# Interface edits in a minibinder against an actinomycete DUF306 protein

The binder covered a patch of β-strands and adjoining loops on a DUF306 domain-containing protein from Actinomycetes, of which the sequence below may be one domain. The strands presented a threonine, an arginine and a valine, while a neighbouring loop offered exposed backbone, two methionines and a phenylalanine.

Target sequence: MSACAAPQAGAAGTWGTDAQGKPQLVLADDGGLTGTDGCNRLVGSWELKDGTVQFGQVASTMMFCDGVDTWLSGLSTGRVDGSTLHILDVDGHEIGTLARS

Starting minibinder, 94 residues: DREFIREARELRRRVEENPGADEEGKELLAEMLGSLAAALAGEQPQPNPPSVREVAQNELLLLKRLRKSNHNPHILAVADELERILRRVLEAHQ

Computed backbone of the complex, before any changes:
């Protein structure tokens, strides 16, 4: 594990539930990000900068799922508060939360 | 463009049936190949679907991200084949 590039233990792990149509993020110890917004798969990176989770160049598949709220696709940054990950958009507005699982 | 559709569908079948490939990688690649085939065939369900070019460009980005996190040689081989298809599609759909 590289101490210079290592994400903090508080952000790494799985956030959200493994349920159909529900958002989930997996923040890997190596800075990799995978997940779903409930419809599309997400692939990207993350790092912890000044206490804020910065999501890097997240890409997603381009499927259409009628009736699914895909709010997680708007992610830009995150803030860990205990067992809750607060997800913010590019304007800094909170768009949702994910529980540590 | 029927040829690209056949190539994408065959490659999807190959990755889905490969016991040496990890399930997460299989699922991502299968979704990408299915989405590409649907775009090429004009069968996307969205009211305002992305163009073939937009899908192909997005999938090149997805492959770049996949290669950073997945090191399974069977997944990487399919990613290489898909990249070749995507670049040919982009050339044909200027």
């Amino acid at each position: 594990m590289s101490a210079c590039a290592a994400p903090q233990a508080g952000a790494a792990g799985t956030w959200g539930t493994d349920a159909q149509g529900k958002p989930q993020l997996v923040l890997a110890d190596d800075g990799g990000l995978t997940g779903t917004d409930g419809c599309n798969r997400l692939v990207g990176s993350w790092e912890l900068k000044d206490g804020t989770v910065q999501f890097g160049q997240v890409a997603s598949t381009m499927m259409f799922c009628d009736g699914v709220d895909t709010w997680l696709s708007g992610l830009s940054t995150g803030r860990v508060d205990g067992s809750t990950l607060h997800i913010l958009d590019v304007d800094g507005h909170e768009i949702g939360t994910l529980a540590r699982s | 463009d029927r040829e690209f559709i056949r190539e994408a569908r065959e490659l999807r079948r190959r990755v889905e049936e490969n016991p040496g490939a990890d399930e997460e990688g299989k699922e991502l690649l299968a979704e990408m190949l299915g989405s590409l085939a649907a775009a090429l065939a004009g069968e996307q369900p969205q009211p305002n679907p992305p163009s073939v070019r937009e899908v192909a460009q997005n999938e090149l980005l997805l492959l770049k991200r996949l290669r950073k996190s997945n090191h399974n040689p069977h997944i990487l081989a399919v990613a290489d084949e898909l990249e070749r298809i995507l670049r040919r599609v982009l050339e044909a759909h200027q």

On the binder's second helix, E24, E27, L28 and E31 faced a surface running from target T34 past R41 and V43 to T61 and M63. Binder loop residues P45, Q46 and P50 lay over target M62 and F64. On the third helix, N58, L61, L62 and R65 covered target V43 and the loop from Q57 to M62.

All structures and outcomes were computed, and none was confirmed by experiment. Each variant was compared with its parent, the best design up to that point.

## L62→F

L62→F was predicted to reduce binding. The leucine had sat among target V43, A59, S60 and T61, and phenylalanine kept these neighbours while also reaching R41. Binder R65 gained target G44, but L28 lost target V43, and E31 lost its packing and hydrogen bond with target T61. The rigid ring may have crowded the second helix away.

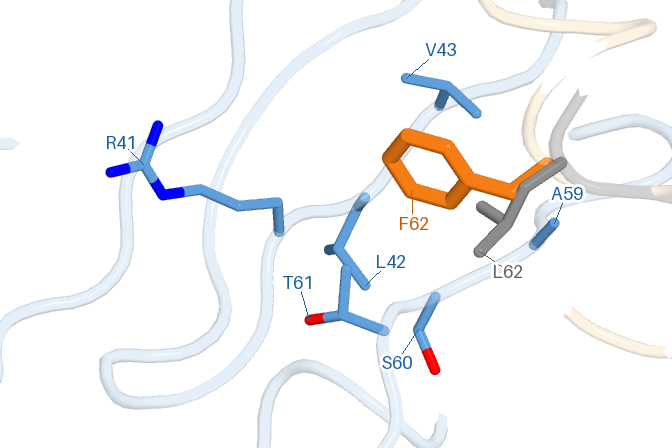
L62→F, with the old side chain in gray, the new one in orange, and target residues including R41, V43, A59 and T61 in blue. In every panel, a dashed line is a polar contact in that particular model; the discussion ignores those that don't recur across predictions.

## L28→F

When L28→F was introduced into the parent, predicted binding declined. The side chain stayed on target V43 but exchanged R41 for T61, suggesting that an aromatic ring fitted this strand surface less well than an aliphatic group.

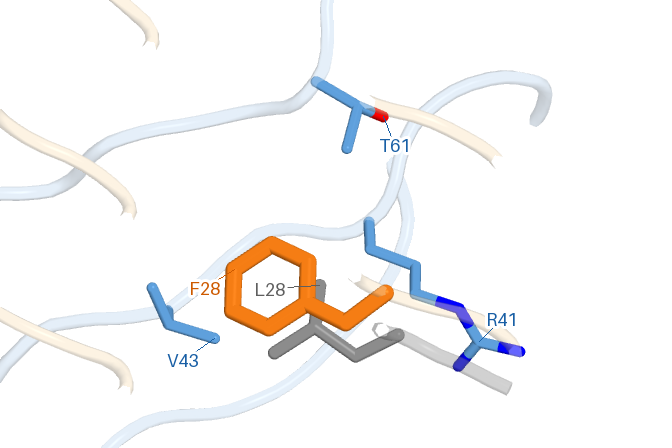
L28→F beside target R41, V43 and T61.

## E24→Y + Q46→A + L62→A

Against the parent, E24→Y + Q46→A + L62→A lost heavily on predicted binding. The variant could not be placed reliably, so its contacts were unknown. In the parent, E24 had hydrogen-bonded to target T34, Q46 had bonded to the backbone of target M62, and L62 had filled the space beside target V43. Disturbing any of these could have contributed.

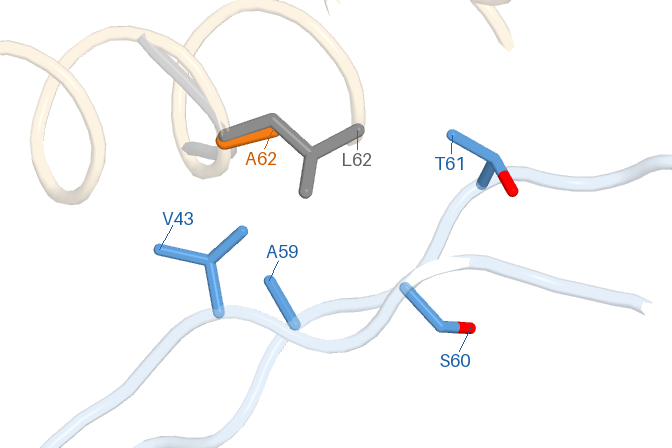
L62→A, with the variant laid onto the parent's pose, near target V43, A59, S60 and T61.

## P45→F + L61→E + L62→H

When introduced together, P45→F + L61→E + L62→H severely impaired modelled binding, and no dependable arrangement emerged. Polar groups replaced both leucines resting on target A59, plausibly an unfavourable exchange beside a methyl group. The proline against target F64 changed as well, so no single edit could be blamed.

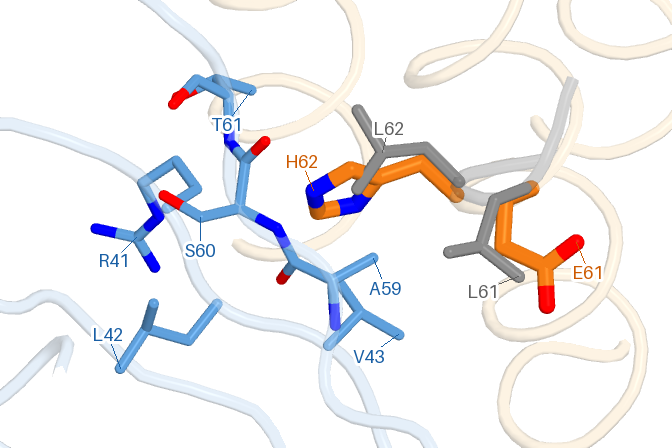
L62→H and L61→E near target V43, A59, S60 and T61.

## E31→V + L62→K + R65→M

E31→V + L62→K + R65→M was predicted to leave binding about the same, although the binder sat differently. V31 met target A59 in place of R41, T61 and M63. K62 lay along target V43 and G44 and hydrogen-bonded to the Q57 backbone, while M65 moved onto target G32, L33, T34 and V43. The new contacts apparently offset the lost ones, and the parent was retained.

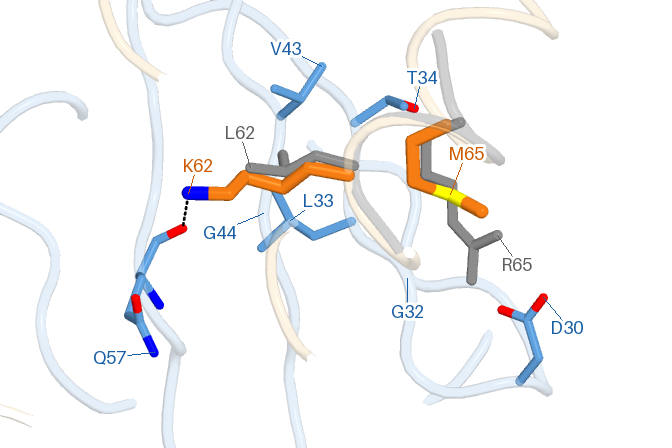
R65→M and L62→K, with the old binder laid onto the new pose, near target G32, T34, V43, G44 and Q57.

## E24→Q + E31→W + E54→W

With E24→Q + E31→W + E54→W, predicted binding declined steeply and the binder's placement became uncertain. Binder E24 had engaged target T34, E31 had hydrogen-bonded to target T61 between R41 and M63, and E54 had only grazed target M62. Tryptophan may have been too bulky at position 31, but that edit was not tested alone.

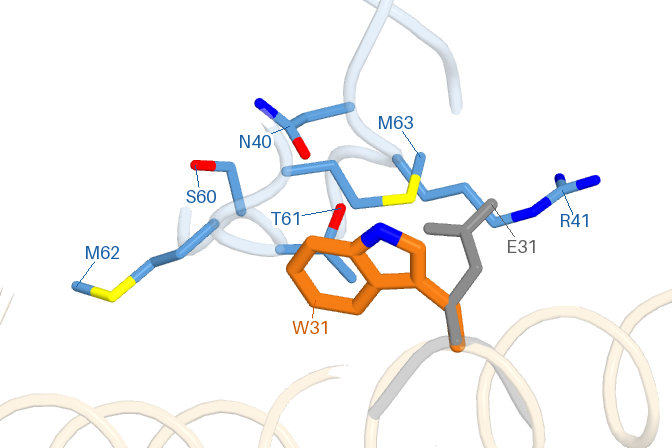
E31→W, with the variant laid onto the parent's pose, near target R41, T61, M62 and M63.

## N58→H

Against the parent, N58→H was expected to lose on binding. Histidine preserved both the hydrogen bond to the target S60 backbone and the contact with target M62, but binder L61 came away from target A59. Accommodating the larger ring perhaps cost packing one helical turn along.

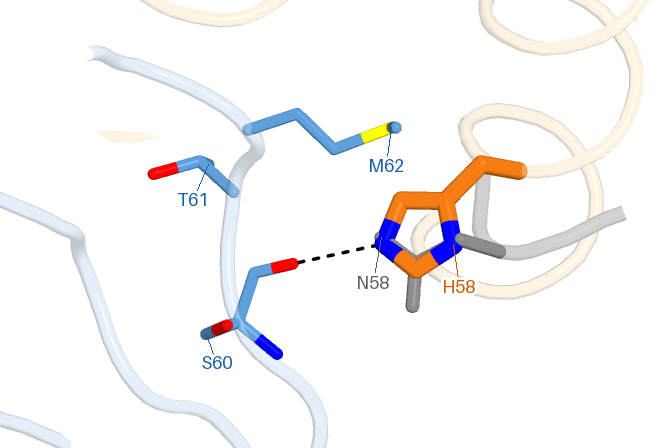
N58→H beside target S60, T61 and M62.

## E31→L + N58→E + L62→F

In this binder, E31→L + N58→E + L62→F greatly impaired computed binding and left no trustworthy pose. Leucine could not reproduce the hydrogen bond to target T61, and glutamate lacked the amide donor that asparagine had held near the target S60 backbone. These changes may have compounded L62→F, which was unfavourable alone.

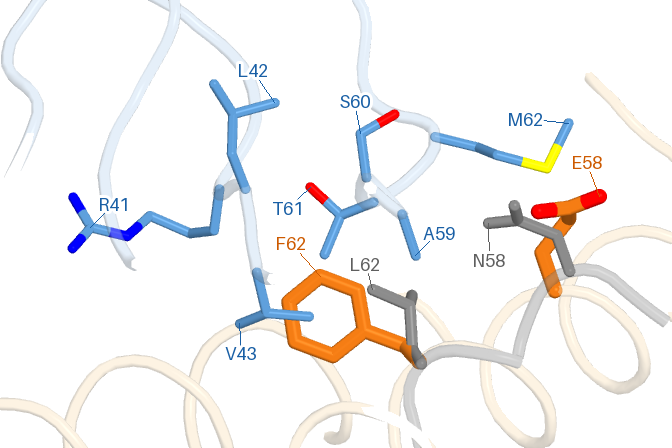
L62→F and N58→E near target V43, A59, S60, T61 and M62.

## L62→M

L62→M was predicted to enhance binding and was carried forward. Methionine touched the same target residues as leucine, V43, A59, S60 and T61, while binder L28 lost target R41. The contacts alone therefore did not explain the gain. A flexible, unbranched chain may have settled between strand and loop more easily than leucine or phenylalanine.

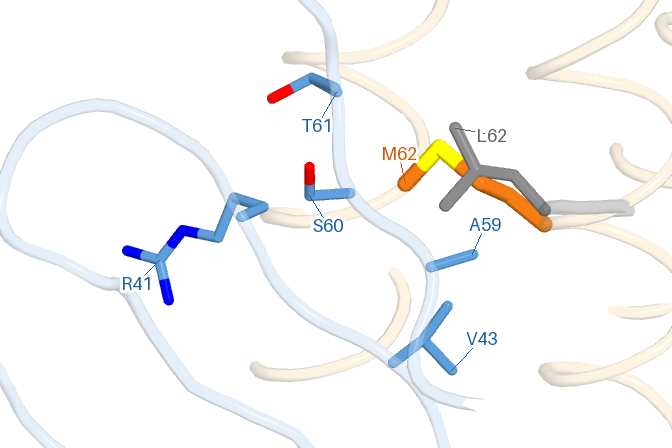
L62→M among target R41, V43, A59, S60 and T61.

## S69→Y

When S69→Y was added to the new parent, predicted binding improved greatly, and the edit was kept. This third-helix serine had scarcely reached target D30 and G32, whereas tyrosine lay against D30, G31, G32 and S45. Glycines leave the backbone exposed, which probably gave the broad ring a flat surface to rest on and extended the interface.

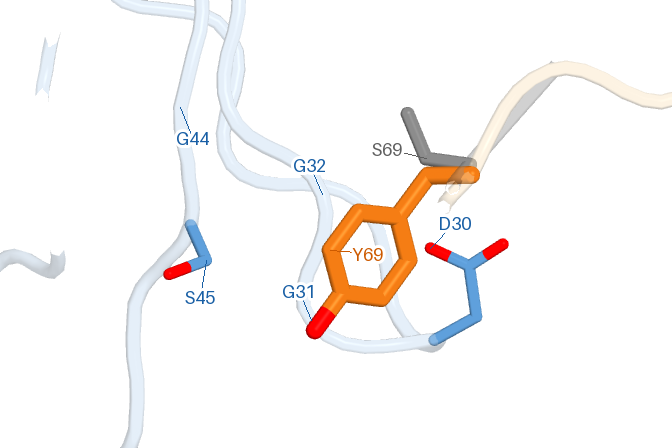
S69→Y beside target D30, G31, G32 and S45.

## R65→S

Against the parent, now carrying L62→M + S69→Y, R65→S lost on predicted binding. Serine still touched target V43 but gave up both packing and hydrogen bonds with Q57. It was probably too short to span the two residues, although this variant could not separate lost coverage from lost bonds.

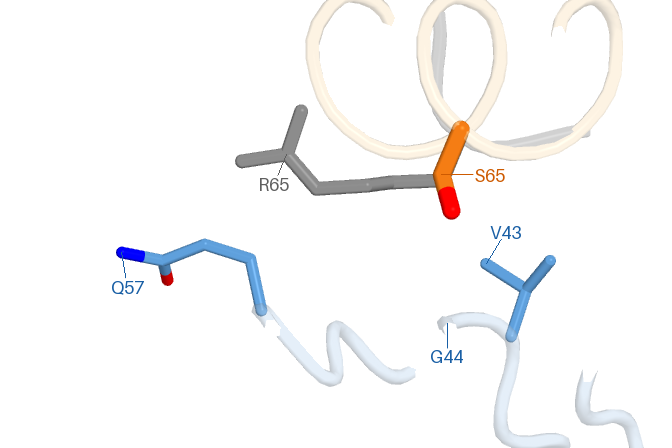
R65→S beside target V43, G44 and Q57.

## E27→W + P50→Y + N58→H

When introduced into the parent, E27→W + P50→Y + N58→H sharply impaired modelled binding, and the complex could not be predicted with confidence. The edits removed a salt bridge to target R41, replaced the loop proline resting on target M62, and repeated an unfavourable histidine. Their separate contributions remained unresolved.

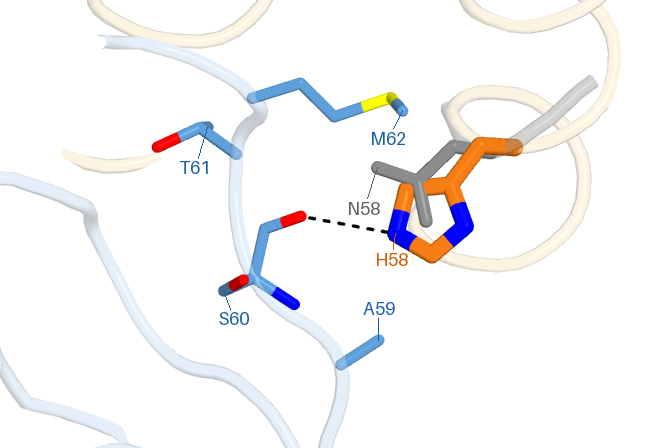
N58→H near target A59, S60, T61 and M62.

## N58→T

The prediction for N58→T was reduced binding. Threonine remained against target M62 but lost the hydrogen bond to the S60 backbone. Together with the histidine result, this suggested that asparagine had the reach to make that bond without excess bulk.

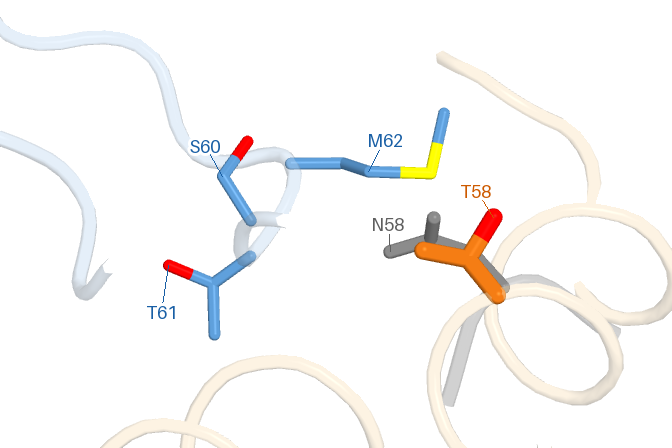
N58→T beside target S60, T61 and M62.

## K64→R

When K64→R was introduced, predicted binding held steady, and the edit was not kept. Neither side chain made a lasting contact with the target from this third-helix position, and the positive charge was conserved.

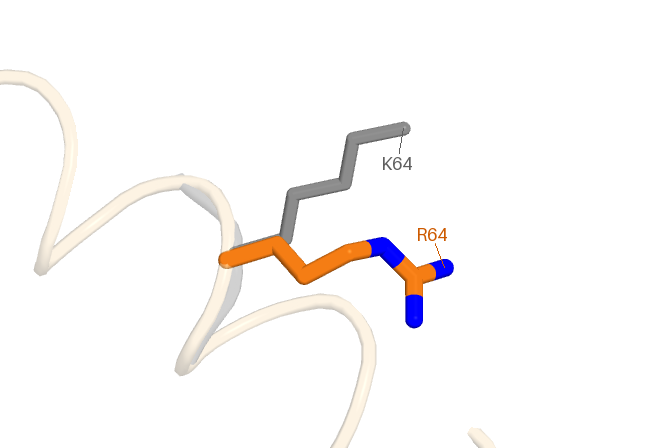
K64→R, with no target residue close enough to be drawn.

## L28→I

Against the parent, L28→I was expected to tie on binding. Isoleucine kept target V43 and added T34 without evident benefit. The site seemed to accept either aliphatic isomer, and leucine was retained.

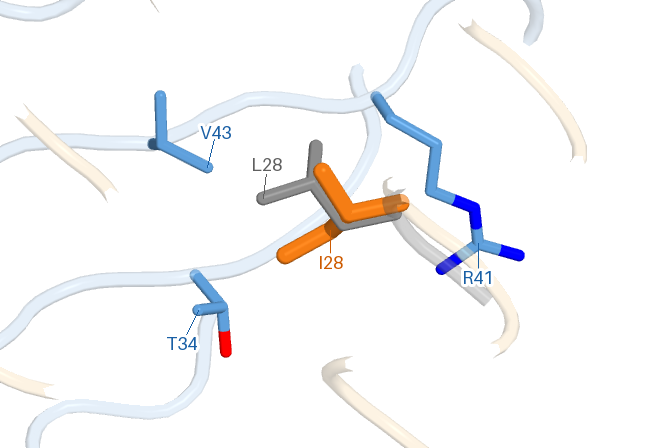
L28→I beside target T34, R41 and V43.

## E27→R + P45→G + R65→I

Introduced together, E27→R + P45→G + R65→I improved predicted binding and became the parent. R27 traded the salt bridge with target R41 for one with D18, while still lying against the like-charged R41. G45 kept only a glancing contact with target F64. I65 gave up the hydrogen bonds to target Q57 but covered V43, G44 and Q57, suggesting that nonpolar bulk could serve there. Binder S35 and A38 also settled onto target T61 and M63, respectively. No one edit could be credited with the gain.

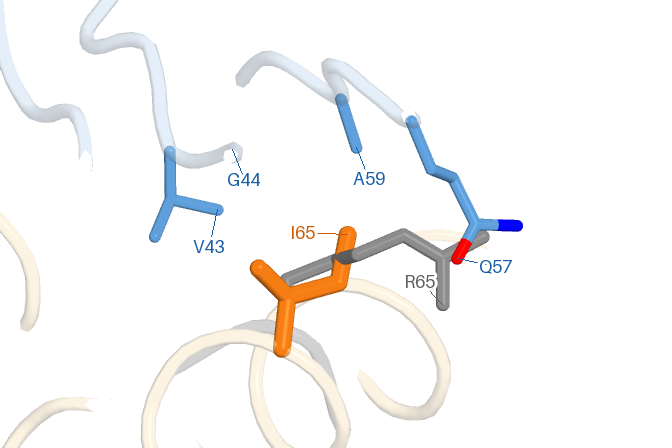
R65→I beside target V43, G44, Q57 and A59.

## S35→T

S35→T was predicted to make little difference to binding and was not carried forward. This second-helix residue stayed on target M63 and exchanged target T61 for M62, apparently an even trade.

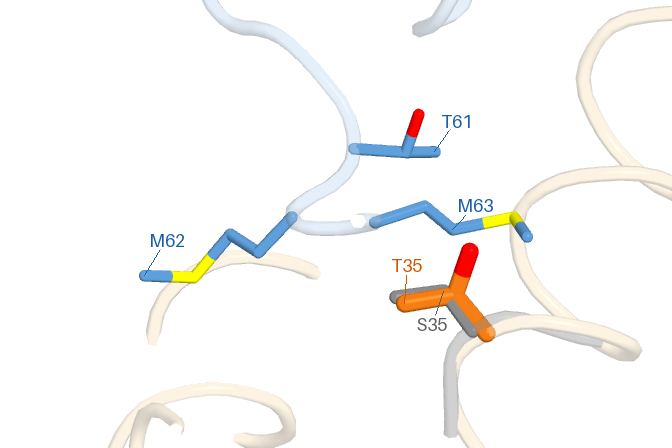
S35→T beside target T61, M62 and M63.

## The best design and what the predictions favoured

The highest-ranked design carried E27→R + P45→G + L62→M + R65→I + S69→Y. Its interface was modelled confidently, and its predicted binding was far better than that of the start.

Final sequence: DREFIREARELRRRVEENPGADEEGKRLLAEMLGSLAAALAGEQGQPNPPSVREVAQNELLMLKILRKYNHNPHILAVADELERILRRVLEAHQ

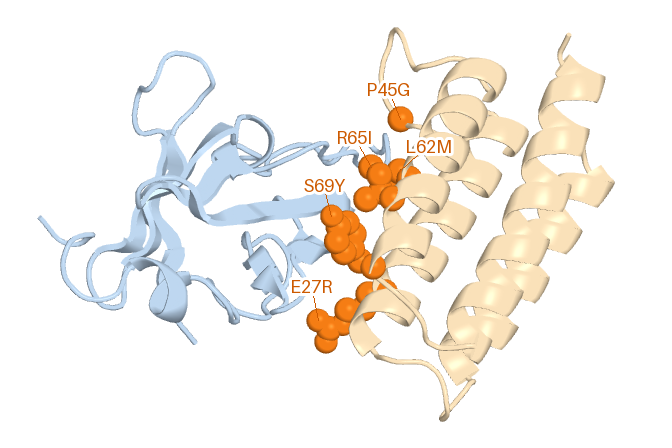
The final complex, with the target in pale blue, the binder in pale orange, and side chains that differ from the start as orange spheres.

The predictions favoured a third helix fitted closely between the target's strands and loop. The clearest preferences were tyrosine at binder position 69, over target G31 and G32, flexible methionine at 62, between target V43 and A59–T61, and asparagine at 58, bonded to the target S60 backbone. Position 65 appeared to need enough side chain to cover target V43 and Q57, while L61 supplied nonpolar contact with target A59.

On the second helix, the predictions favoured leucine or isoleucine at 28. The best design also held E24 against target T34 and R41, R27 against D18 and E31 against R41, with binder Q46 and P50 over target F64 and M62, although none of these positions was tested alone. The edits to avoid were phenylalanine at 28 or 62, histidine or threonine at 58, and serine at 65. Replacing several contact residues at once usually cost the binder its predicted pose.